Fitting a nanobody to a mixed polar and nonpolar protein surface

A surface that mixes carboxylates with hydrocarbon poses a chemical problem: covering the nonpolar groups is favorable, but stripping water from the neighboring charges is costly. Such a site, made of helices and a short loop, occurs on the bacterial putative restriction-modification system control element Bcll, the target here.

Target sequence: MNIVDIFSKNLKKYRLEKKLSQEKLAELCSFNRTYISSLERGIRTPSLKSIEIISEKLEIDVYLLFIK

The binder is a nanobody (VHH) with this starting sequence: EVQLVESGGGLVQPGGSLRLSCAASGFPIFLARMSWVRQAPGKGLEWVATISPLLGRTDYVDSVKGRFTISRDNAKKSLYLQMNSLRAEDTAVYYCAKGPARYGNFDYRGQGTLVTVSS

A model of the two together, with the target as the first chain:
């Protein structure tokens, strides 16, 4: 499982633990709604800026997004 | 296990400088939001500075802007606070903190290091 797959799985996991829809998370991050969907499907690679913003809004440490 | 050990505190005259260090273990420091917080005698905890994970963006409480610099060294697994132009009001126990939130929502904190600014 590559790093993009690990990120996508963890993004979905932590988003659901916060009981956030993809739309709500996108709003919190000031992202386009489809961007979160694309990240969770693994069809887009997130930028470092996006990773940092996402971790902040999910209230988790960045490294948790990369632990299998 | 996450461990944070602060060092570098001491007695310094007003206008002087001091560099605090925080040795971190149990996690990759560059992938965590790291902060310095302080507690002056008889007062609550005050957030001082934060460095963001990946991009290393820094932010400071207004009272220390231009005088203090937060930094980190990934190879040495250390967080630093360079304190210049110290004032009596900077007297406090300084804590290194790890947490996901920017302003003092932290999971772990060290035991602290005392900085005394006095004539």
């Amino acid at each position: 499982m590559n790093i993009v797959d690990i990120f996508s799985k963890n993004l979905k996991k932590y988003r659901l633990e916060k009981k956030l829809s993809q739309e709500k998370l996108a709003e919190l991050c000031s992202f386009n709604r489809t961007y979160i969907s694309s990240l969770e499907r693994g069809i887009r690679t997130p930028s470092l800026k996006s990773i940092e913003i996402i971790s902040e809004k999910l209230e988790i440490d960045v490294y948790l997004l990369f632990i299998k | 296990e996450v461990q944070l050990v602060e060092s570098g505190g001491g007695l310094v005259q007003p206008g002087g400088s001091l560099r605090l260090s925080c040795a971190a273990s149990g996690f990759p420091i560059f992938l965590a939001r790291m902060s310095w917080v302080r507690q002056a005698p008889g007062k609550g905890l005050e957030w001082v500075a934060t460095i963001s994970p990946l991009l290393g963006r820094t932010d400071y409480v207004d009272s220390v802007k231009g005088r203090f610099t937060i930094s980190r060294d990934n190879a040495k697994k250390s967080l630093y606070l360079q304190m210049n132009s110290l004032r009596a009001e900077d007297t406090a126990v300084y804590y290194c903190a790890k947490g996901p939130a920017r302003y003092g929502n932290f999971d772990y904190r060290g035991q602290g290091t005392l900085v005394t600014v006095s004539s």

Numbering runs sequentially along each chain and follows no antibody scheme. All structures and outcomes are computed predictions, and none comes from an experiment. Each round changes the best design so far, called the reference, and is judged against it.

1. L31G/P100W changes the binding loops CDR1 and CDR3 of the starting design, which has no reliable pose from which to read contacts. The predicted effect on binding is favorable, and the variant becomes the reference. G31 forms backbone-to-backbone hydrogen bonds with target V62 and Y63, while W100 lies across target S55, E56, E59 and I60. Glycine may allow a close approach and tryptophan supply a broad surface, but their contributions cannot be separated.

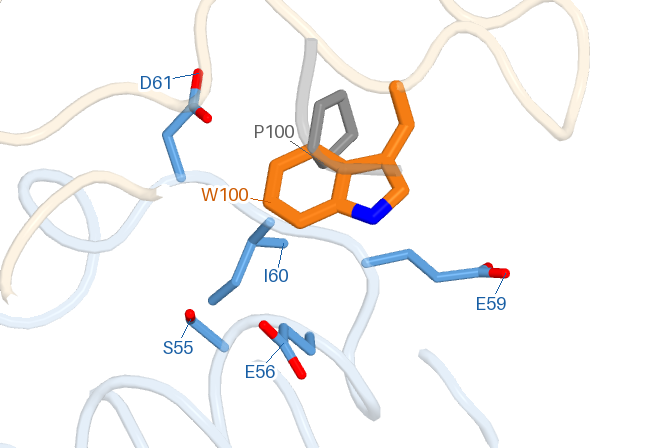
P100W beside target S55, E56, E59, I60 and D61, with the old side chain gray, the new one orange and target residues blue. The close-ups each come from a single predicted structure, whose polar contacts are dashed; a bond that most other predictions lack is treated as absent in the text.

2. Y103K replaces a CDR3 tyrosine that makes no lasting target contact. Against the reference, predicted binding is far better, and the change is kept. K103 also has no stable partner, but binder D107 no longer sits close to target D61. Relief of that repulsion, or a more positive loop near an acidic surface, may explain the gain.

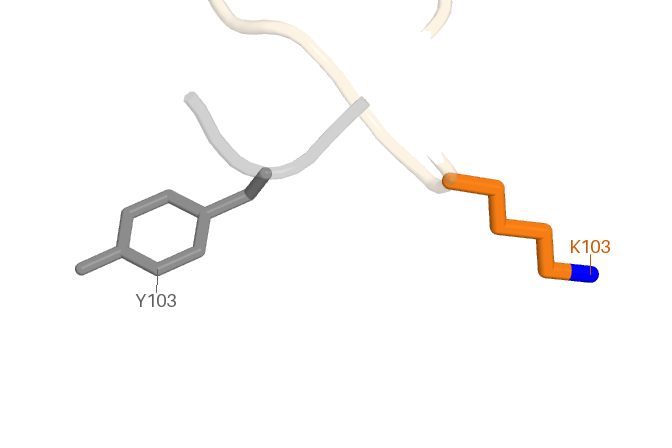
Y103K, with the old binder laid onto the new pose and no target residue near enough to draw.

3. A32V/L55A alters a CDR1 alanine touching target D61 and Y63, and a CDR2 leucine that touches target K49 and E52 and makes a backbone hydrogen bond to the latter. The variant is predicted to bind far worse and is set aside. No reliable pose remains. Crowding at binder position 32 or lost surface at 55 could be responsible.

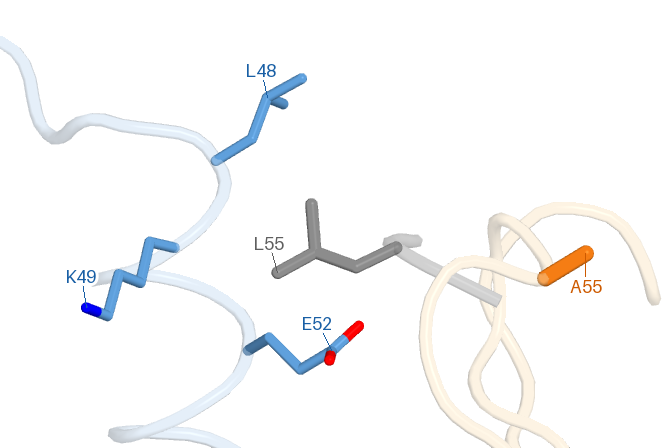
L55A, with the variant laid onto the earlier pose beside target L48, K49 and E52.

4. L55F changes only that leucine, the neighbor of target K49 and E52. When it is applied, binding is expected to weaken, so the reference stands. F55 touches target L48 and E52 but lacks the backbone hydrogen bond. Binder P53 also loses target E52, and binder L54 loses target L48 and I51, suggesting that this version of CDR2 fits the ring at its neighbors' expense.

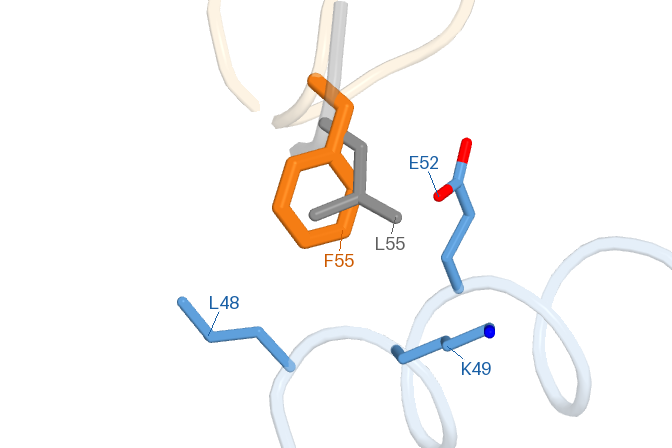
L55F with target L48, K49 and E52.

5. L54V shortens a CDR2 leucine that rests on target L48, I51 and V62 and bonds through its backbone to target E52. The computed verdict is much poorer binding, and leucine stays. Valine keeps all but the I51 contact. Elsewhere, binder P53, L55 and W100 lose some packing, although W100 gains a hydrogen bond to target E56. The shorter side chain probably underfills the nonpolar patch.

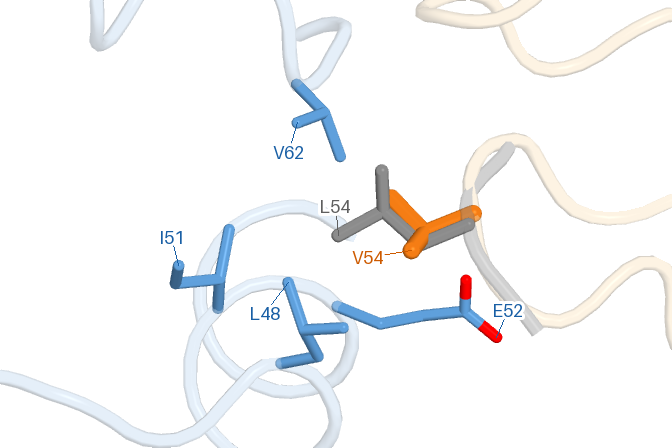
L54V with target L48, I51, E52 and V62.

6. R33H/W100R replaces a CDR1 arginine, which has a salt bridge to target E56 and a backbone hydrogen bond to target D61, and the tryptophan covering target S55, E56 and E59 through D61. The predicted effect is strongly detrimental, and neither change is kept. H33 touches and hydrogen-bonds to E56 without the salt bridge, R100 only grazes E56, and binder D107 again approaches D61. Positive charge at a new position apparently cannot replace the original ion pair and ring.

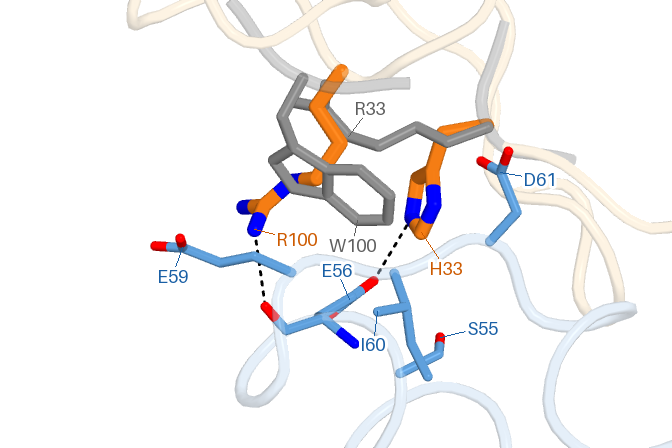
R33H/W100R with target S55, E56, E59, I60 and D61.

7. S52R replaces a CDR2 serine hydrogen-bonded to target E52. Modelled binding is about equivalent to that of the reference, which is retained. R52 lies against target E52 and forms a salt bridge with target E56, while binder R57 pairs with E52 and binder L55 reaches target L48. These gains may be offset by losses: binder P53 leaves E52, and binder L54 gives up both L48 and its backbone bond to E52.

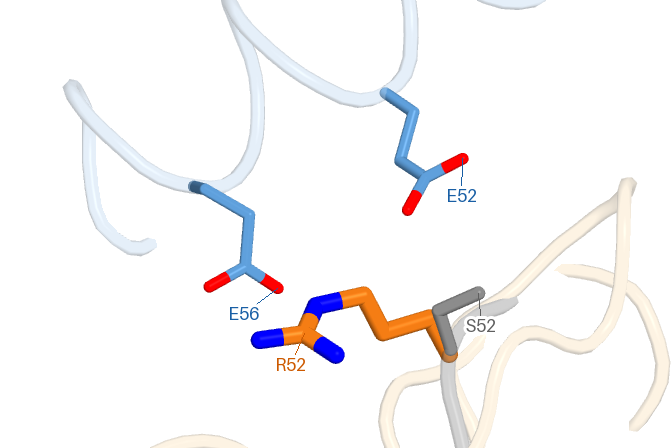
S52R with target E52 and E56.

8. G31L/W100F changes the glycine bonded to the backbone of target V62 and Y63, and the tryptophan spanning target S55, E56 and the adjoining loop. The variant is predicted to bind far worse and is dropped. L31 touches Y63 but keeps only the V62 backbone bond, binder A32 loses its packing, and F100 misses target S55 and D61. A displaced CDR1 and a smaller ring may both contribute.

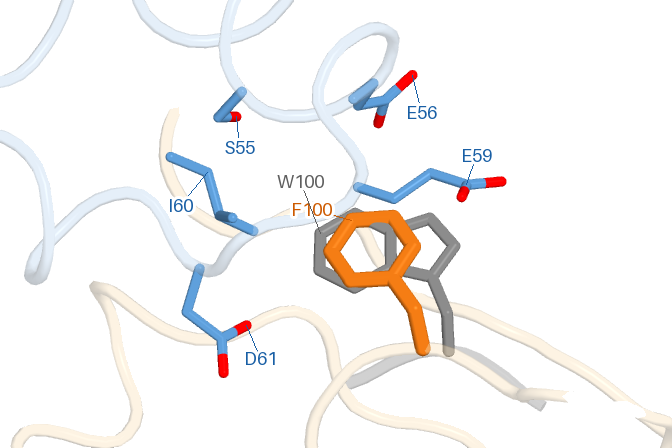
W100F with target S55, E56, E59, I60 and D61.

9. S52R/P53A replaces the serine bonded to target E52 and the adjacent proline, which touches target E52 and V62. With both applied, binding is expected to strengthen, and this becomes the reference. R52 now forms salt bridges with both target E52 and E56, and A53 keeps V62. Binder L55 takes over target L48 from L54, and both leucines lose their backbone bonds to E52. Since S52R alone is neutral, removing proline seems to matter, perhaps by freeing the loop to position the arginine.

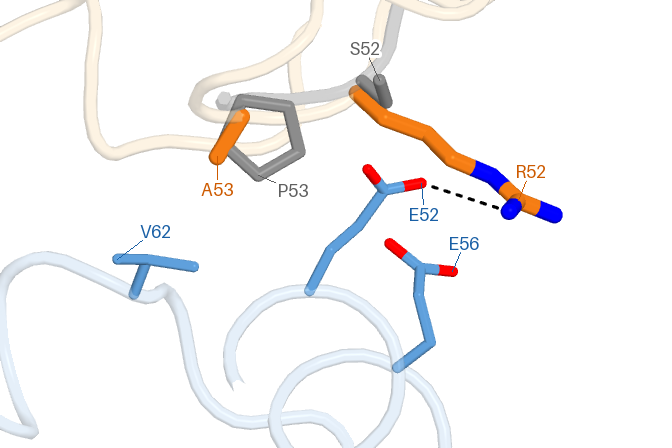
S52R/P53A with target E52, E56 and V62.

10. P28I/W100F changes a CDR1 proline resting on target Y63 and the tryptophan over target S55, E56 and E59 through D61. The verdict is a large fall in predicted binding, and the reference stands. I28 makes no lasting contact, binder F27 leaves Y63, and binder G31 loses both backbone bonds. F100 again misses S55 and D61. Either the loosened CDR1 or the reduced ring could account for the fall.

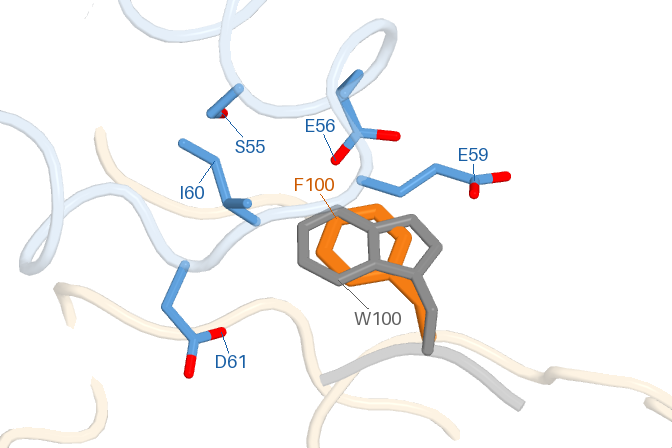
W100F with target S55, E56, E59, I60 and D61.

11. P28L/A32Y alters the same proline on target Y63 and the alanine against target D61 and Y63. The computed effect on binding is strongly unfavorable, and both changes are discarded. Y32 keeps alanine's partners, but L28 has no stable contact, and the F27 packing and G31 backbone bonds of the binder vanish again. The recurrence suggests that proline shapes CDR1, though neither round isolates it.

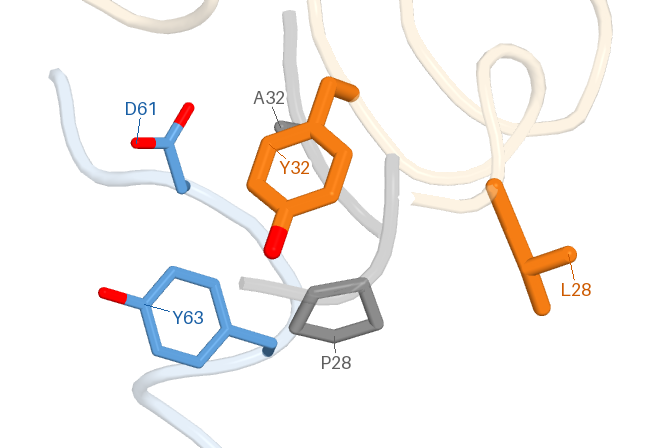
P28L/A32Y with target D61 and Y63.

12. G31L/R52S restores two starting residues, replacing the glycine bonded to target V62 and Y63 and the arginine paired with target E52 and E56. Relative to the reference, predicted binding is far worse, so neither is kept. L31 retains both backbone bonds this time and touches Y63, while S52 offers only a hydrogen bond to E52. Binder L54 regains some contacts. The lost salt bridges are a plausible cause, but a cost from leucine cannot be excluded.

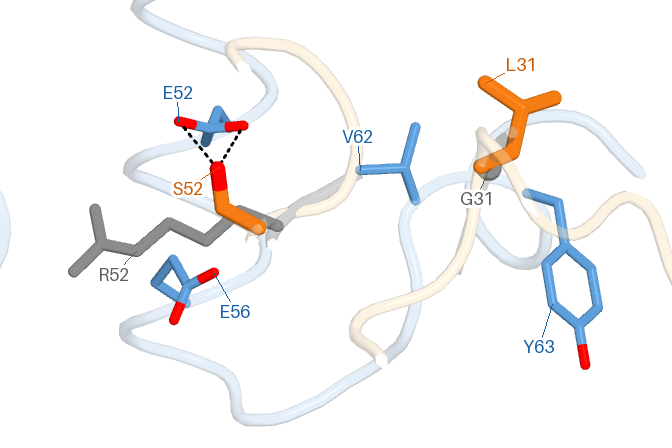
G31L/R52S with target E52, E56, V62 and Y63.

13. R33S removes the arginine that pairs with target E56 and bonds through its backbone to target D61. The variant is predicted to bind much more weakly, and arginine stays. S33 scarcely reaches D61. Binder R52 also loses packing against E56, binder K98 its hydrogen bond to target Y63, and binder W100 its contact with D61. R33 thus appears both to balance a charge and to support contacts in the other loops.

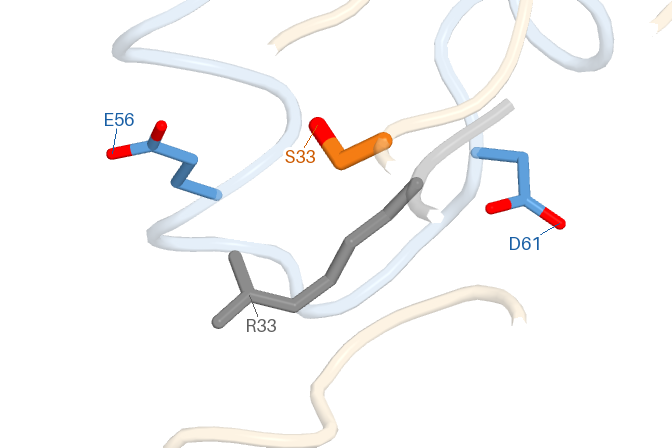
R33S with target E56 and D61.

14. A53M/L55N changes the CDR2 alanine on target V62 and the leucine on target L48 and K49. When the pair is applied, binding is expected to weaken sharply, and the reference is unchanged. The variant cannot be placed reliably, so no contacts explain the result. Methionine may be too long, or asparagine too polar for this patch.

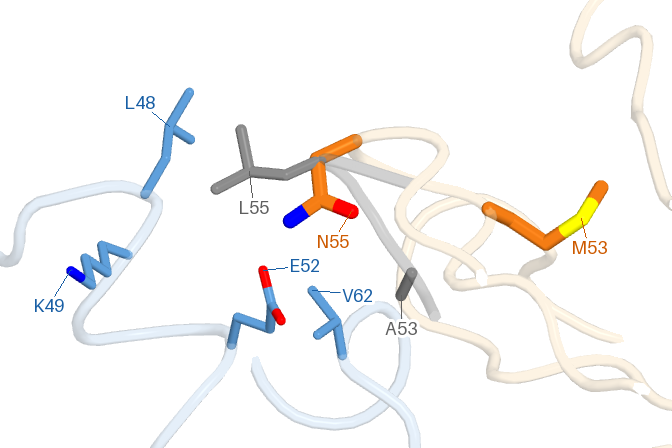
A53M/L55N, with the variant laid onto the earlier pose beside target L48, K49, E52 and V62.

15. L55F replaces the leucine on target L48 and K49, now in a loop carrying R52 and A53. The computed verdict is improved binding, and the variant becomes the reference. F55 keeps both contacts and adds target E52, with no losses elsewhere. The contrast with round 4 suggests that the remodelled loop can hold the ring without disturbing its neighbors.

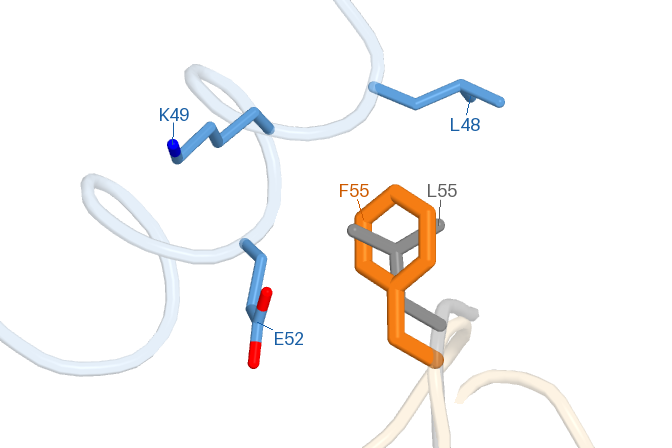
L55F with target L48, K49 and E52.

16. F55I/W100P replaces the ring on target L48, K49 and E52 and the ring on target S55, E56 and E59 through D61. The predicted effect is severely detrimental, and both rings stay. I55 has no persistent contact, and P100 reaches only E59 and I60. Binder R52 loses packing against E56, and binder D107 moves close to D61. Lost coverage at both patches is the likely reason.

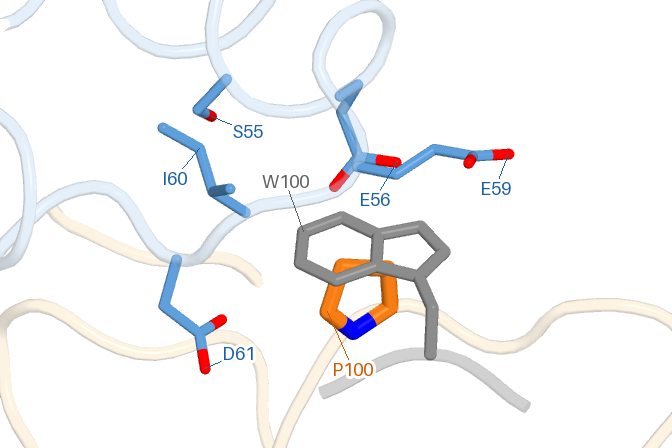
W100P with target S55, E56, E59, I60 and D61.

17. L54F enlarges a leucine that now touches only target V62. Compared with the reference, modelled binding is far worse, and leucine is retained. F54 reaches target L48, I51 and V62, yet binder F55 loses target E52. The contacts do not fully explain so large a drop. Since valine also fares badly, this position may depend on leucine's particular shape.

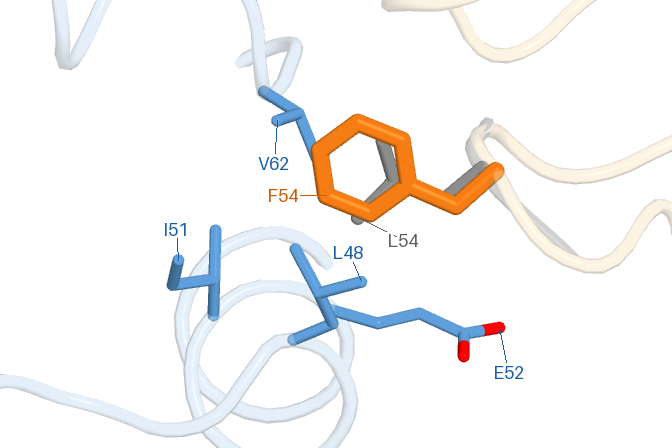
L54F with target L48, I51, E52 and V62.

18. F55Y adds a hydroxyl to the ring lying on target L48, K49 and E52. The variant is predicted to bind worse and is not adopted. Y55 keeps L48 and K49 but loses E52. The hydroxyl gains no hydrogen bond to the target and may shift the ring in order to stay hydrated.

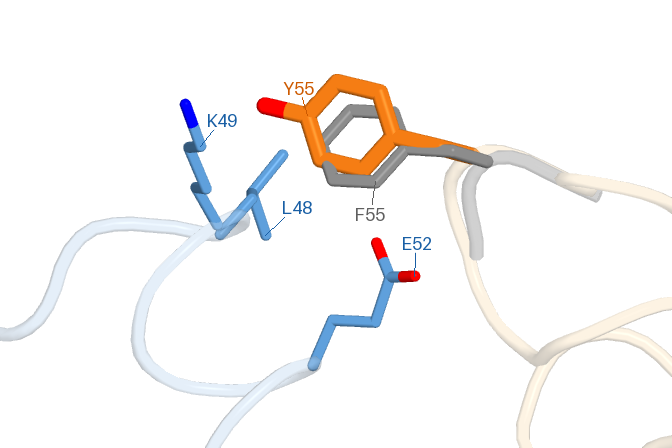
F55Y with target L48, K49 and E52.

19. K98A truncates a CDR3 lysine that forms a salt bridge with target D61 and both touches and hydrogen-bonds to target Y63. With this change, binding is expected to weaken greatly, so lysine stays. A98 makes no lasting contact, and binder W100 loses target S55, although binder L54 gains target E52. Lysine probably matters for both its charge and its reach.

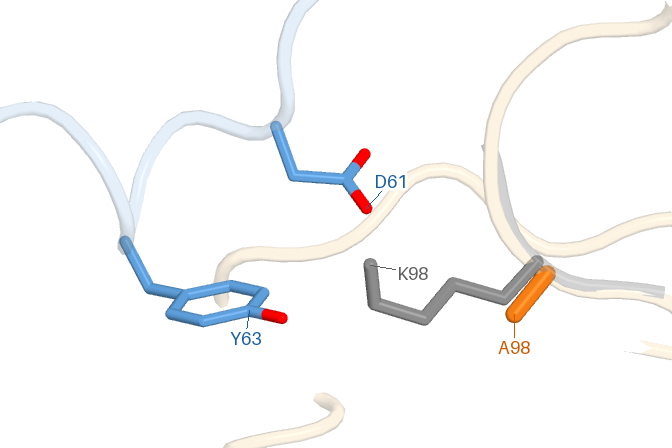
K98A with target D61 and Y63.

The best design overall comes from round 15 and carries L31G/S52R/P53A/L55F/P100W/Y103K. Its interface is modelled with confidence, and its predicted binding is far better than that of the start.

Final sequence: EVQLVESGGGLVQPGGSLRLSCAASGFPIFGARMSWVRQAPGKGLEWVATIRALFGRTDYVDSVKGRFTISRDNAKKSLYLQMNSLRAEDTAVYYCAKGWARKGNFDYRGQGTLVTVSS

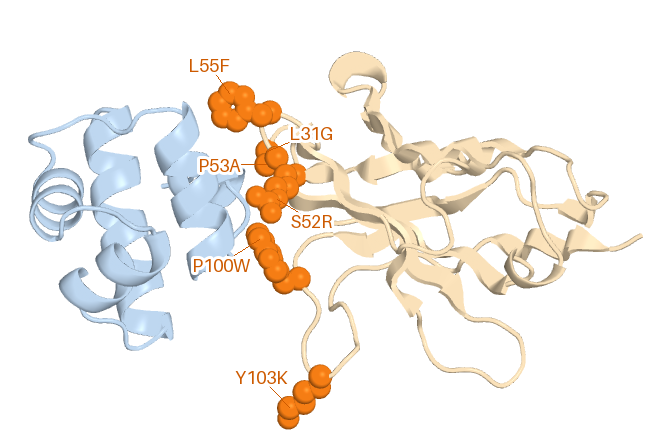
The whole final complex, with the target pale blue, the binder pale orange and side chains that differ from the start as orange spheres.

The predictions favor a binder that meets the target's carboxylates with long, well-placed positive side chains. Binder R33 pairs with target E56, binder R52 with target E52 and E56, and binder K98 with target D61. Single changes give the clearest support for R33 and K98. Binder R102 also pairs with target E59, though it lies near the like charge of target K18 and is untested. Lysine is preferred to tyrosine at binder position 103, even without direct contact.

For packing, the predictions favor tryptophan at binder position 100, spanning helix and loop, and leucine at 54, against target V62. Phenylalanine suits binder position 55 once R52 and A53 are present. Around target Y63, the favored CDR1 keeps F27, P28, G31 and A32, with glycine pairing backbone to backbone, although the evidence on this stretch comes from contacts and combined changes.

The changes to avoid, by these predictions, are shortening binder R33 or K98, putting valine or phenylalanine at 54, and adding a hydroxyl to F55. Variants that replace W100 or P28, or enlarge G31 or A32, also fare poorly, always alongside a second change. Added contacts do not ensure better predicted binding, especially when a neighboring residue gives up its own.